Reading an Interface: A Minibinder on a DUF5659 Domain-Containing Protein

A tyrosine sits near the middle of this site, and much of the binder gathers around it: helix, loop and strand all reach its neighborhood. The target is a DUF5659 domain-containing protein from the *Olavius algarvensis* spirochete endosymbiont. The structures and the outcomes below are all computed by a prediction model, and no experiment has tested them.

Target sequence: MEPIQTDSIQEHSIRTSDFYEAAYYLSEGIPPEEITCRHLNKNIICDFYFDPRQIGSHQFNYHSSQAIVNLLAFRRSYAEVLTCANQAKREYRKGQKSASYGE
Starting binder, 78 residues: SEETIRLMEIFVELLEEEEEEEEEEEEEEEEEEVEELAKRNLELLKNGIPITLPTRKHRKRLKEIMKELLEEARKANQ

Predicted structure:
């Protein structure tokens, strides 16, 4: 019945483009498995992918407004998420530039 | 107190740093939830450092409310 898993992590991972959600998971010691980028209008959006087995109840807590964090610790994790996102965006832009010139 | 104001400033700064996307917003019946979240976070910040994280749908309006509360706190602290 269930689909046969031969797919990428992206299809069976918890995905979010919400930096707060990603920073929450990171603050709980759960790093993203993968970060990808895509165009949306004139913006580049970063998607963070997490292993659902590591996430546990954190996803539910976040989306039900029950995720309580230390503000200063969260700020650090948010800064790390921004750093990761900016790096991913730089790599994405390099790939687009190369594709544009036929590289 | 000055510590509470500083923590509120940090929280507001985090809300302002959020990258904005152009999406249609589902407005509306979330106002009660956002107001409750703002009250909850104000009380948490008065008693310590913990906050309840806002989801994406709440952050824009929460930012506005927290800025108002911060201004009120600054006036009361004078």
């Amino acid at each position: 019945m269930e689909p046969i898993q031969t797919d990428s992590i992206q299809e069976h991972s918890i995905r979010t483009s919400d930096f707060y959600e990603a920073a929450y998971y990171l603050s709980e010691g759960i790093p993203p498995e993968e970060i990808t980028c895509r165009h949306l209008n004139k913006n580049i959006i970063c998607d963070f992918y997490f292993d659902p087995r590591q996430i546990g109840s954190h996803q539910f807590n976040y989306h039900s407004s029950q995720a309580i964090v230390n503000l200063l610790a969260f700020r650090r994790s948010y800064a790390e998420v921004l750093t990761c996102a900016n790096q991913a965006k730089r790599e994405y832009r390099k790939g687009q530039k190369s594709a544009s010139y036929g590289e | 107190s000055e510590e509470t104001i500083r923590l509120m400033e940090i929280f507001v700064e985090l809300l302002e740093e959020e990258e904005e996307e152009e999406e249609e917003e589902e407005e509306e019946e979330e106002e009660e939830e956002v107001e409750e979240l703002a009250k909850r976070n104000l009380e948490l910040l008065k008693n310590g450092i913990p906050i309840t994280l806002p989801t994406r749908k709440h952050r824009k309006r929460l930012k506005e409310i927290m800025k108002e509360l911060l201004e009120e706190a600054r006036k009361a602290n004078q």

That tyrosine is the target's Tyr20. In the starting model, the binder's Leu53 packs into a largely aromatic pocket made by the target's Tyr20, Tyr24, Tyr62 and Phe74, with Ala67 and Val69 alongside. The binder's first helix lies along the target's Leu71, Phe74, Arg75 and Tyr78. The binder's Arg56 and Arg59 reach the target's Ser17 and Asp18. Each variant below is built from the incumbent, the best design so far, and replaces it only if it is predicted to be better. Try answering each question before reading on.

Is serine in place of Thr55, together with lysine in place of Arg56, an upgrade over the incumbent for binding? No, it's a predicted downgrade, and the incumbent stays. Thr55, in a loop, packs on the target's Tyr62 and His63; serine keeps only a faint touch on Tyr62. Arg56, at the start of the third helix, hydrogen-bonds to the side chain and backbone of the target's Ser17 and packs on Asp18. Lysine keeps the positive charge but loses those hydrogen bonds, perhaps because it has fewer groups to bond with. The two substitutions came together, so the loss can't be divided between them.

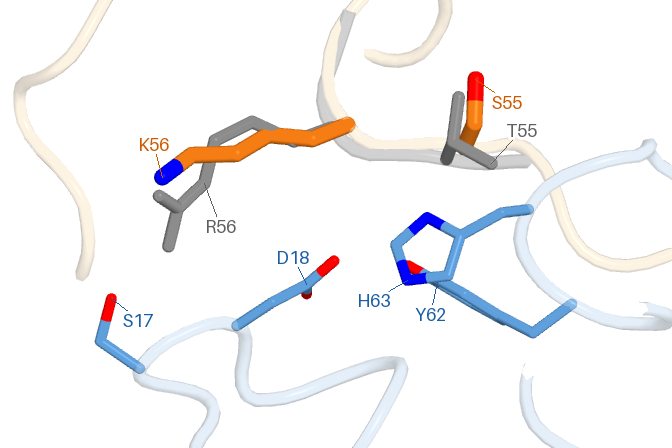
Lysine in place of Arg56 and serine in place of Thr55, with the old side chains gray, the new ones orange and the target's Ser17, Asp18, Tyr62 and His63 blue. Here and below, any dashes link polar atoms that lie close in one sampled model; the text follows the consensus of the predictions, so the two can differ.

What is the expected outcome of glutamine in place of Glu22 plus leucine in place of Thr55? Likely comparable to the incumbent, which stays. Glu22, just past the first helix, only grazes the target's Asn41, and glutamine only grazes Ser17. Leu55 still packs on the target's Tyr62 and His63, as threonine did. The binder's Leu53 loses its packing on Tyr20, yet the prediction hardly moves.

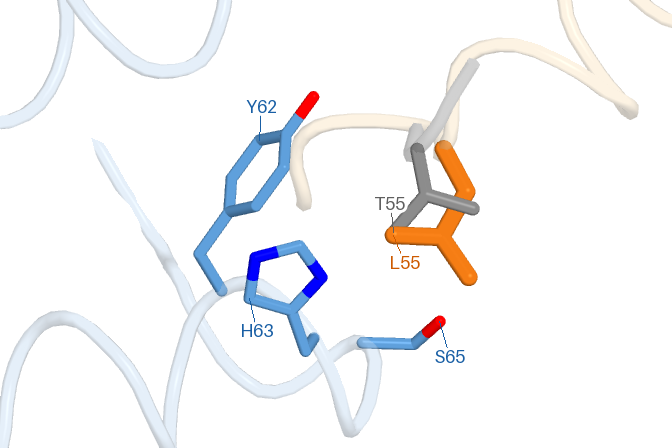
Leucine in place of Thr55, near the target's Tyr62, His63 and Ser65.

Does lysine in place of Glu2 leave the target bound more firmly than the incumbent does? No, just as firmly, by prediction, so nothing is carried forward. Residue 2 sits near the start of the first helix and has no steady contact with the target before or after. Even a full reversal of charge seems to matter little this far from the interface.

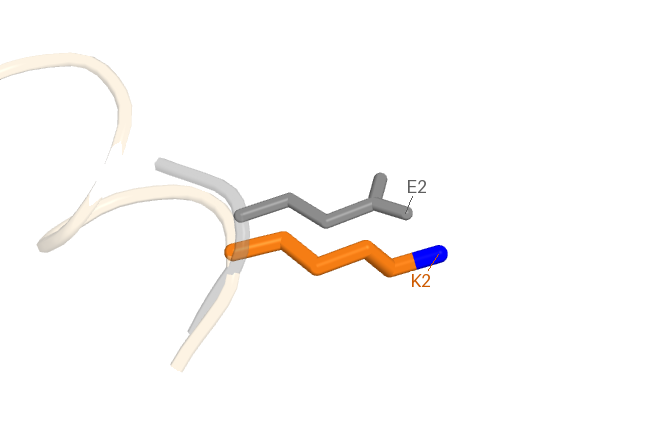
Lysine in place of Glu2, with no target residue close enough to be drawn.

Is valine in place of Arg56, this time alone, an upgrade? No, it's a predicted downgrade, and the incumbent stays. Valine still packs on the target's Asp18, but both hydrogen bonds to Ser17 are gone. The likely reason is that valine's side chain is nonpolar and cannot make them. With no other substitution present, the loss belongs to this position.

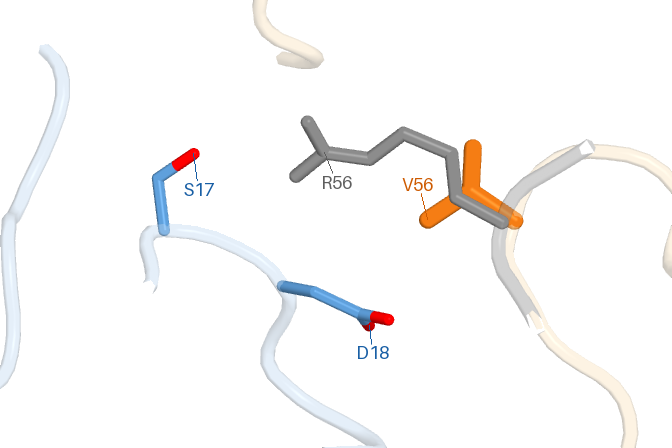
Valine in place of Arg56, beside the target's Ser17 and Asp18.

What should be expected of valine in place of Glu19 with tryptophan in place of Pro54? Likely impaired relative to the incumbent, and by a wide margin, so it is set aside. Glu19, on the first helix, forms a salt bridge with the target's Lys89, which uncharged valine cannot keep; Val19 gains only a backbone hydrogen bond to Tyr78. Trp54 still packs on Tyr20, but the backbone hydrogen bond from position 54 to Tyr62 is lost. Contacts from the binder's Leu7, Leu14 and Leu15 go too. Tryptophan's bulk may disturb the fit, though the pair doesn't show which substitution does the harm.

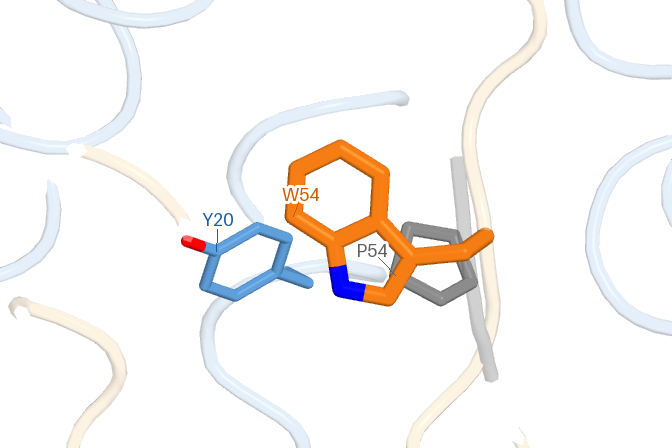
Tryptophan in place of Pro54, against the target's Tyr20.

Leucine in place of Thr55 now appears alone: does it hold the target more firmly than the incumbent? No, just as firmly, according to the model, and the incumbent stays. Leucine packs on the same two target residues, Tyr62 and His63. This spot seems to accept either a small polar side chain or a mid-sized greasy one, as long as that packing survives.

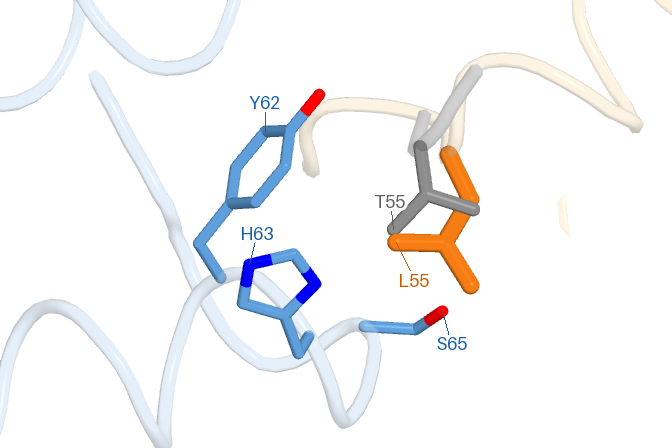
Leucine in place of Thr55 as a single substitution, near the target's Tyr62, His63 and Ser65.

Is alanine in place of Glu36, combined with tyrosine in place of Thr55, an upgrade? No, it's a predicted downgrade, and the incumbent stays. Position 36, on the second helix, has no steady target contact either way. Tyr55 gains a hydrogen bond to the backbone of the target's His63 and still packs on that residue, but it gives up Tyr62. The binder's Arg40 also loses its hydrogen bond to the backbone of Ser65. Tyrosine's size is a plausible cause, though the pairing leaves some doubt.

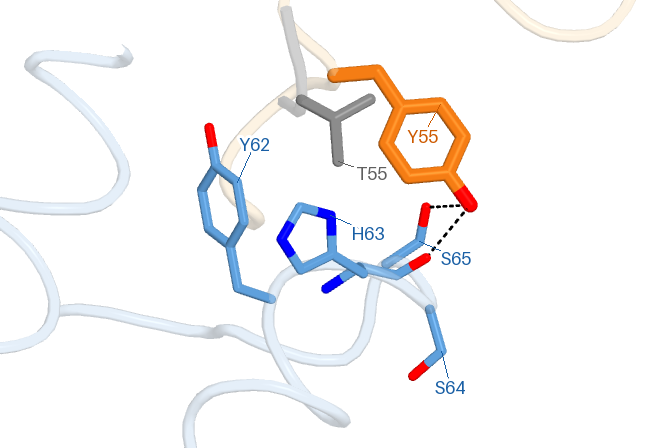
Tyrosine in place of Thr55, near the target's Tyr62, His63, Ser64 and Ser65.

What is the expected outcome of three neighboring substitutions: aspartate in place of Glu18, valine in place of Glu21 and glutamine in place of Glu22? Likely improved relative to the incumbent, so this variant takes its place. All three glutamates barely touched the target. Now Asp18 packs on the target's Tyr20 and Tyr78 and hydrogen-bonds to Tyr78, Val21 packs on Phe19 and Leu82, and Gln22 packs on Phe19 and hydrogen-bonds to the backbone of Ser17 and Phe19. Nearby, the binder's Glu23 packs on Asn43, while Glu25 packs on Leu40 and forms a salt bridge with Arg38. Trading acidic side chains for a nonpolar and a neutral one probably suits the greasy surface around Phe19. The three arrive together, so none can claim the gain alone.

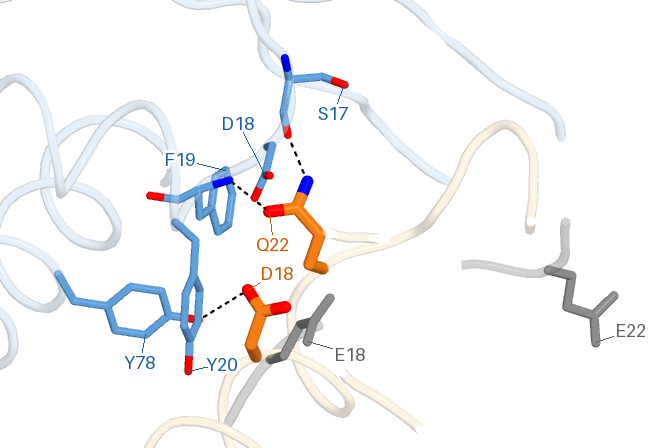
Glutamine in place of Glu22 and aspartate in place of Glu18, with the old binder laid onto the new pose, near the target's Ser17, Asp18, Phe19, Tyr20 and Tyr78.

Starting from that new incumbent, does alanine in place of Val21 plus glutamine in place of Arg40 give a firmer hold? No, just as firm a one, by prediction, so the incumbent stays. Ala21 still packs on the target's Phe19 but no longer on Leu82, as its smaller size would suggest. Gln40, on the second helix, loses arginine's hydrogen bond to the backbone of Ser65. Neither loss seems costly here.

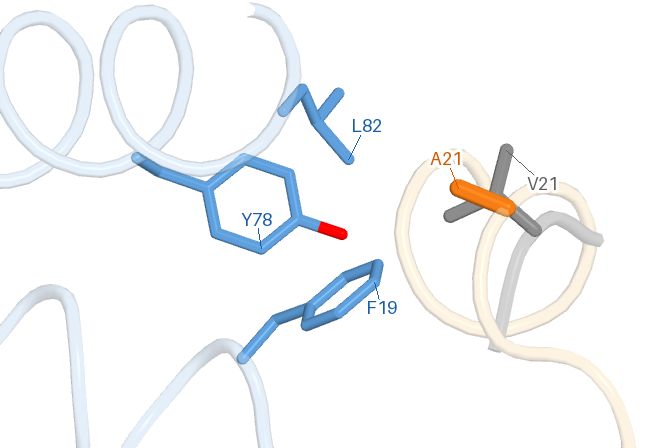
Alanine in place of Val21, near the target's Phe19, Tyr78 and Leu82.

Is leucine in place of Phe11, together with glutamine in place of Leu53, an upgrade? No, it's a steep predicted downgrade, and the incumbent stays. In the incumbent, Phe11 packs on the target's Leu71, and Leu53 fills the pocket of Tyr20, Tyr24, Tyr62, Val69 and Phe74. With both changed, the model no longer places the binder reliably, so there are no new contacts to interpret. A polar glutamine is a poor match for such a greasy pocket and may be the larger fault, but the pair doesn't prove it.

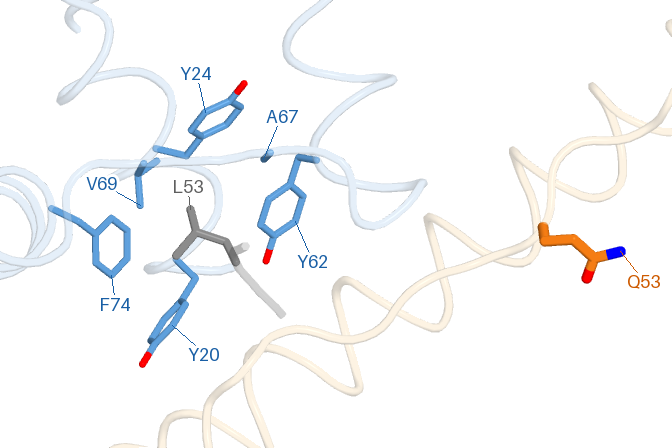
Glutamine in place of Leu53, laid onto the earlier design's pose, near the target's Tyr20, Tyr24, Tyr62, Ala67, Val69 and Phe74.

What is the expected outcome of methionine in place of Leu14? Likely comparable to the incumbent, which stays. On the first helix, Met14 repeats leucine's contacts: packing on the target's Phe74, Arg75 and Tyr78, and a backbone hydrogen bond to Tyr20. The two side chains are similar in size and both nonpolar, which fits the flat result.

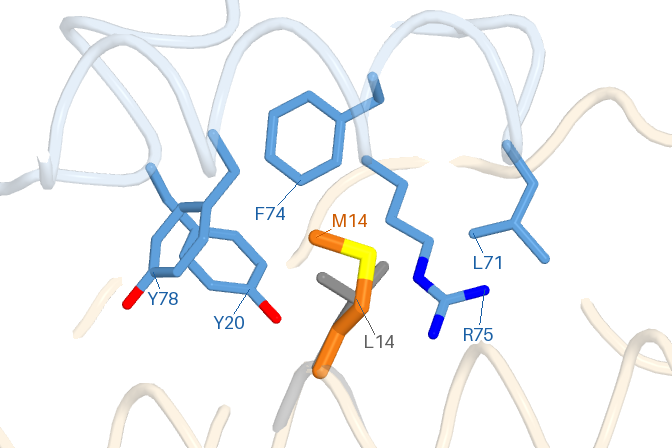
Methionine in place of Leu14, near the target's Tyr20, Leu71, Phe74, Arg75 and Tyr78.

Does glycine in place of Leu7, with tyrosine in place of Gln22, bind more firmly than the incumbent? No, just as firmly, the model says, and the incumbent stays. Gly7 nearly lets go of the target's Leu71, having no side chain to pack. Tyr22 keeps the hydrogen bonds to the backbone of Ser17 and Phe19 but not the packing on Phe19. The binder's Asp18 loses its contacts with Tyr78. Why so many losses cost so little is not clear from the contacts.

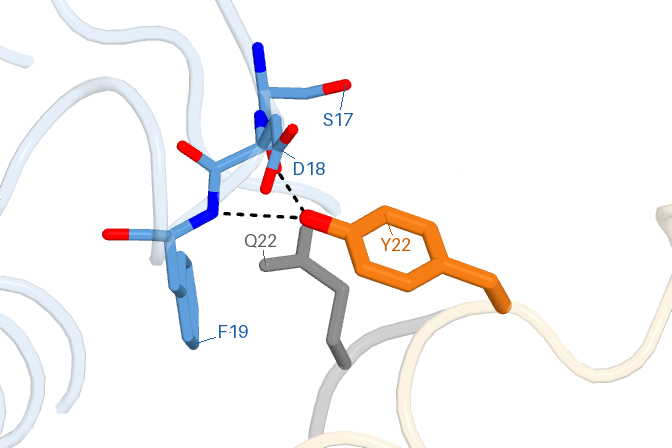
Tyrosine in place of Gln22, with the old binder laid onto the new pose, near the target's Ser17, Asp18 and Phe19.

Is lysine in place of Glu2, joined now by valine in place of Thr52, an upgrade? Yes, it's a predicted upgrade, and the variant becomes the incumbent. Lys2 still touches nothing and made no difference when tried alone on the starting design, so Val52 is the likelier source of the gain. Yet valine, on the binder's strand, packs on the target's Ser65 just as threonine did, and the binder's Arg40 loses its hydrogen bond to that residue. The contacts don't explain the improvement.

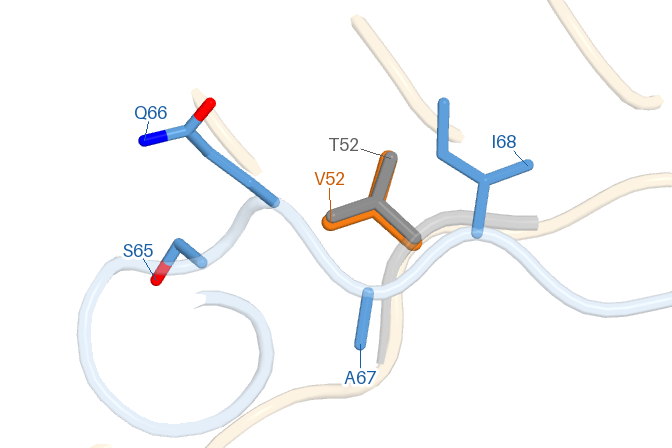
Valine in place of Thr52, near the target's Ser65, Gln66, Ala67 and Ile68.

What is the expected outcome of histidine in place of Pro50? Likely improved relative to the incumbent, so it is carried forward. Pro50, also on the strand, only brushes the target's Ile68, Val69 and Asn70, while His50 packs on all three. Its longer side chain probably covers more of the target's strand. The binder's Arg40 regains its hydrogen bond to the backbone of Ser65, and Ile49 packs on Leu72.

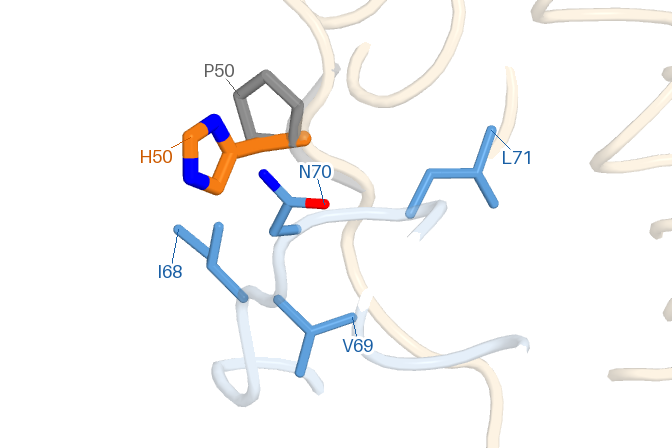
Histidine in place of Pro50, near the target's Ile68, Val69, Asn70 and Leu71.

Do leucine in place of Asp18, isoleucine in place of His50 and valine in place of Arg56 together hold the target more firmly? No, far less firmly, by prediction, and the incumbent stays. Ile50 gains a backbone hydrogen bond with the target's Val69 and packs on Val69 and Leu71, but the binder shifts in its pose. Leu18 loses Tyr78, and Val56 loses all steady contact, including the bonds to Ser17. Removing two charged side chains from a polar edge is a reasonable suspect, though three substitutions share the blame.

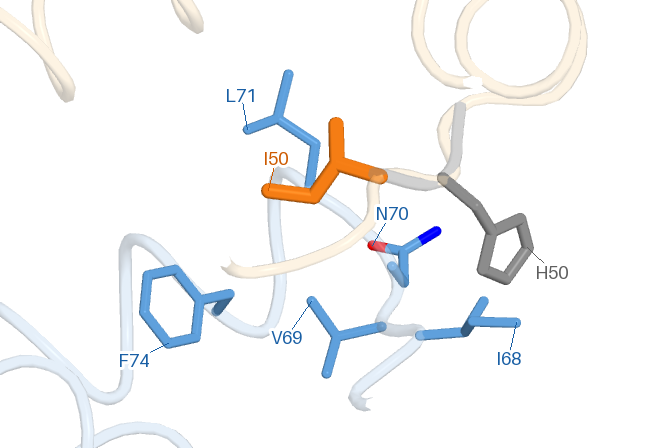
Isoleucine in place of His50, near the target's Ile68, Val69, Asn70, Leu71 and Phe74.

Is glutamate in place of Asp18, with glutamate in place of Leu45 and methionine in place of Arg59, an upgrade? No, it's a predicted downgrade, and a large one, so the incumbent stays. Arg59, on the third helix, forms a salt bridge with the target's Asp18 and a hydrogen bond to Tyr62; uncharged methionine keeps only the packing on Tyr20. The binder's Glu18 holds on to Tyr20 and Tyr78 but now sits close to the target's Asp18, a like charge. Glu45 loses a faint touch on Leu71. The lost salt bridge looks important, but the trio doesn't isolate it.

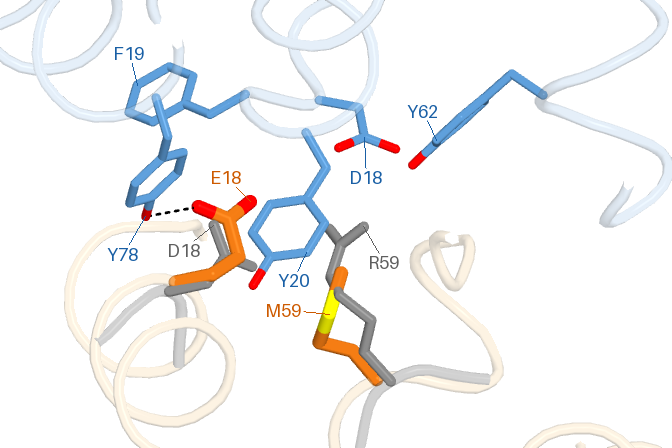
Glutamate in place of Asp18 and methionine in place of Arg59, near the target's Asp18, Phe19, Tyr20, Tyr62 and Tyr78.

What is the expected outcome of valine in place of Ile5, valine in place of Ile49 and leucine in place of Lys63? Likely comparable to the incumbent, which stays. Positions 5 and 63 have no steady target contact. Val49 keeps the backbone hydrogen bond with the target's Leu71 but, being smaller, probably falls short of Leu72. The binder's Val21 also loses Leu82, again at little predicted cost.

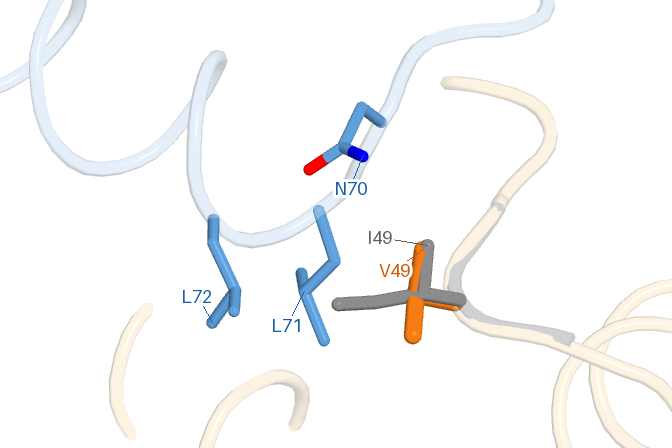
Valine in place of Ile49, near the target's Asn70, Leu71 and Leu72.

The best design is therefore the one that gained histidine at position 50. It differs from the start by Lys2, Asp18, Val21, Gln22, His50 and Val52, and its predicted gain over the start is large.

Final binder: SKETIRLMEIFVELLEEDEEVQEEEEEEEEEEEVEELAKRNLELLKNGIHIVLPTRKHRKRLKEIMKELLEEARKANQ

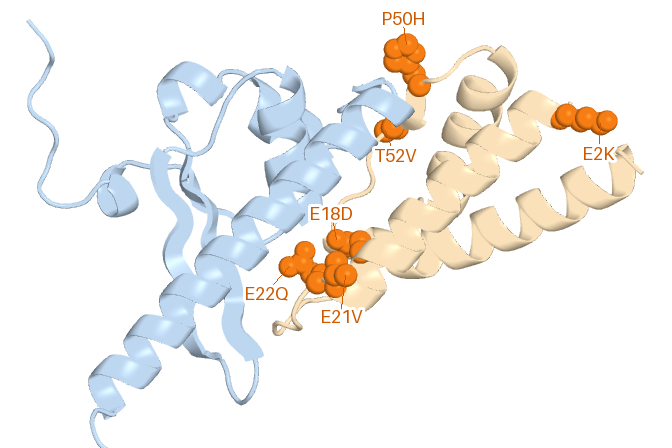
The whole final complex, with the target pale blue, the binder pale orange and the side chains that differ from the start shown as orange spheres.

What, then, does this target want from a binder? The predictions favor a greasy side chain at position 53, where leucine fills the pocket around the target's Tyr20, Tyr62 and Phe74; glutamine there, alongside a change at Phe11, goes with a collapse. They favor arginine at 56, for the target's Ser17: valine alone is worse, and lysine is worse in company. Arginine at 59 pairs with the target's Asp18, and its one replacement came in a variant that fell far.

Along the first helix, a nonpolar residue at 14 is enough, and leucine or methionine will do. Near its end, Asp18, Val21 and Gln22 are favored as a set over three glutamates, though alanine at 21 and tyrosine at 22 are tolerated in the variants tried. On the strand, histidine at 50 is favored over proline, and valine at 52 probably over threonine. Position 55 takes threonine or leucine, while tyrosine and serine appear only in worse variants.

The things to avoid are polar groups in the aromatic pocket, the loss of positive charge beside the target's Asp18, and, more tentatively, bulk at position 54. Residues that never reach the target, such as position 2, offer little to gain.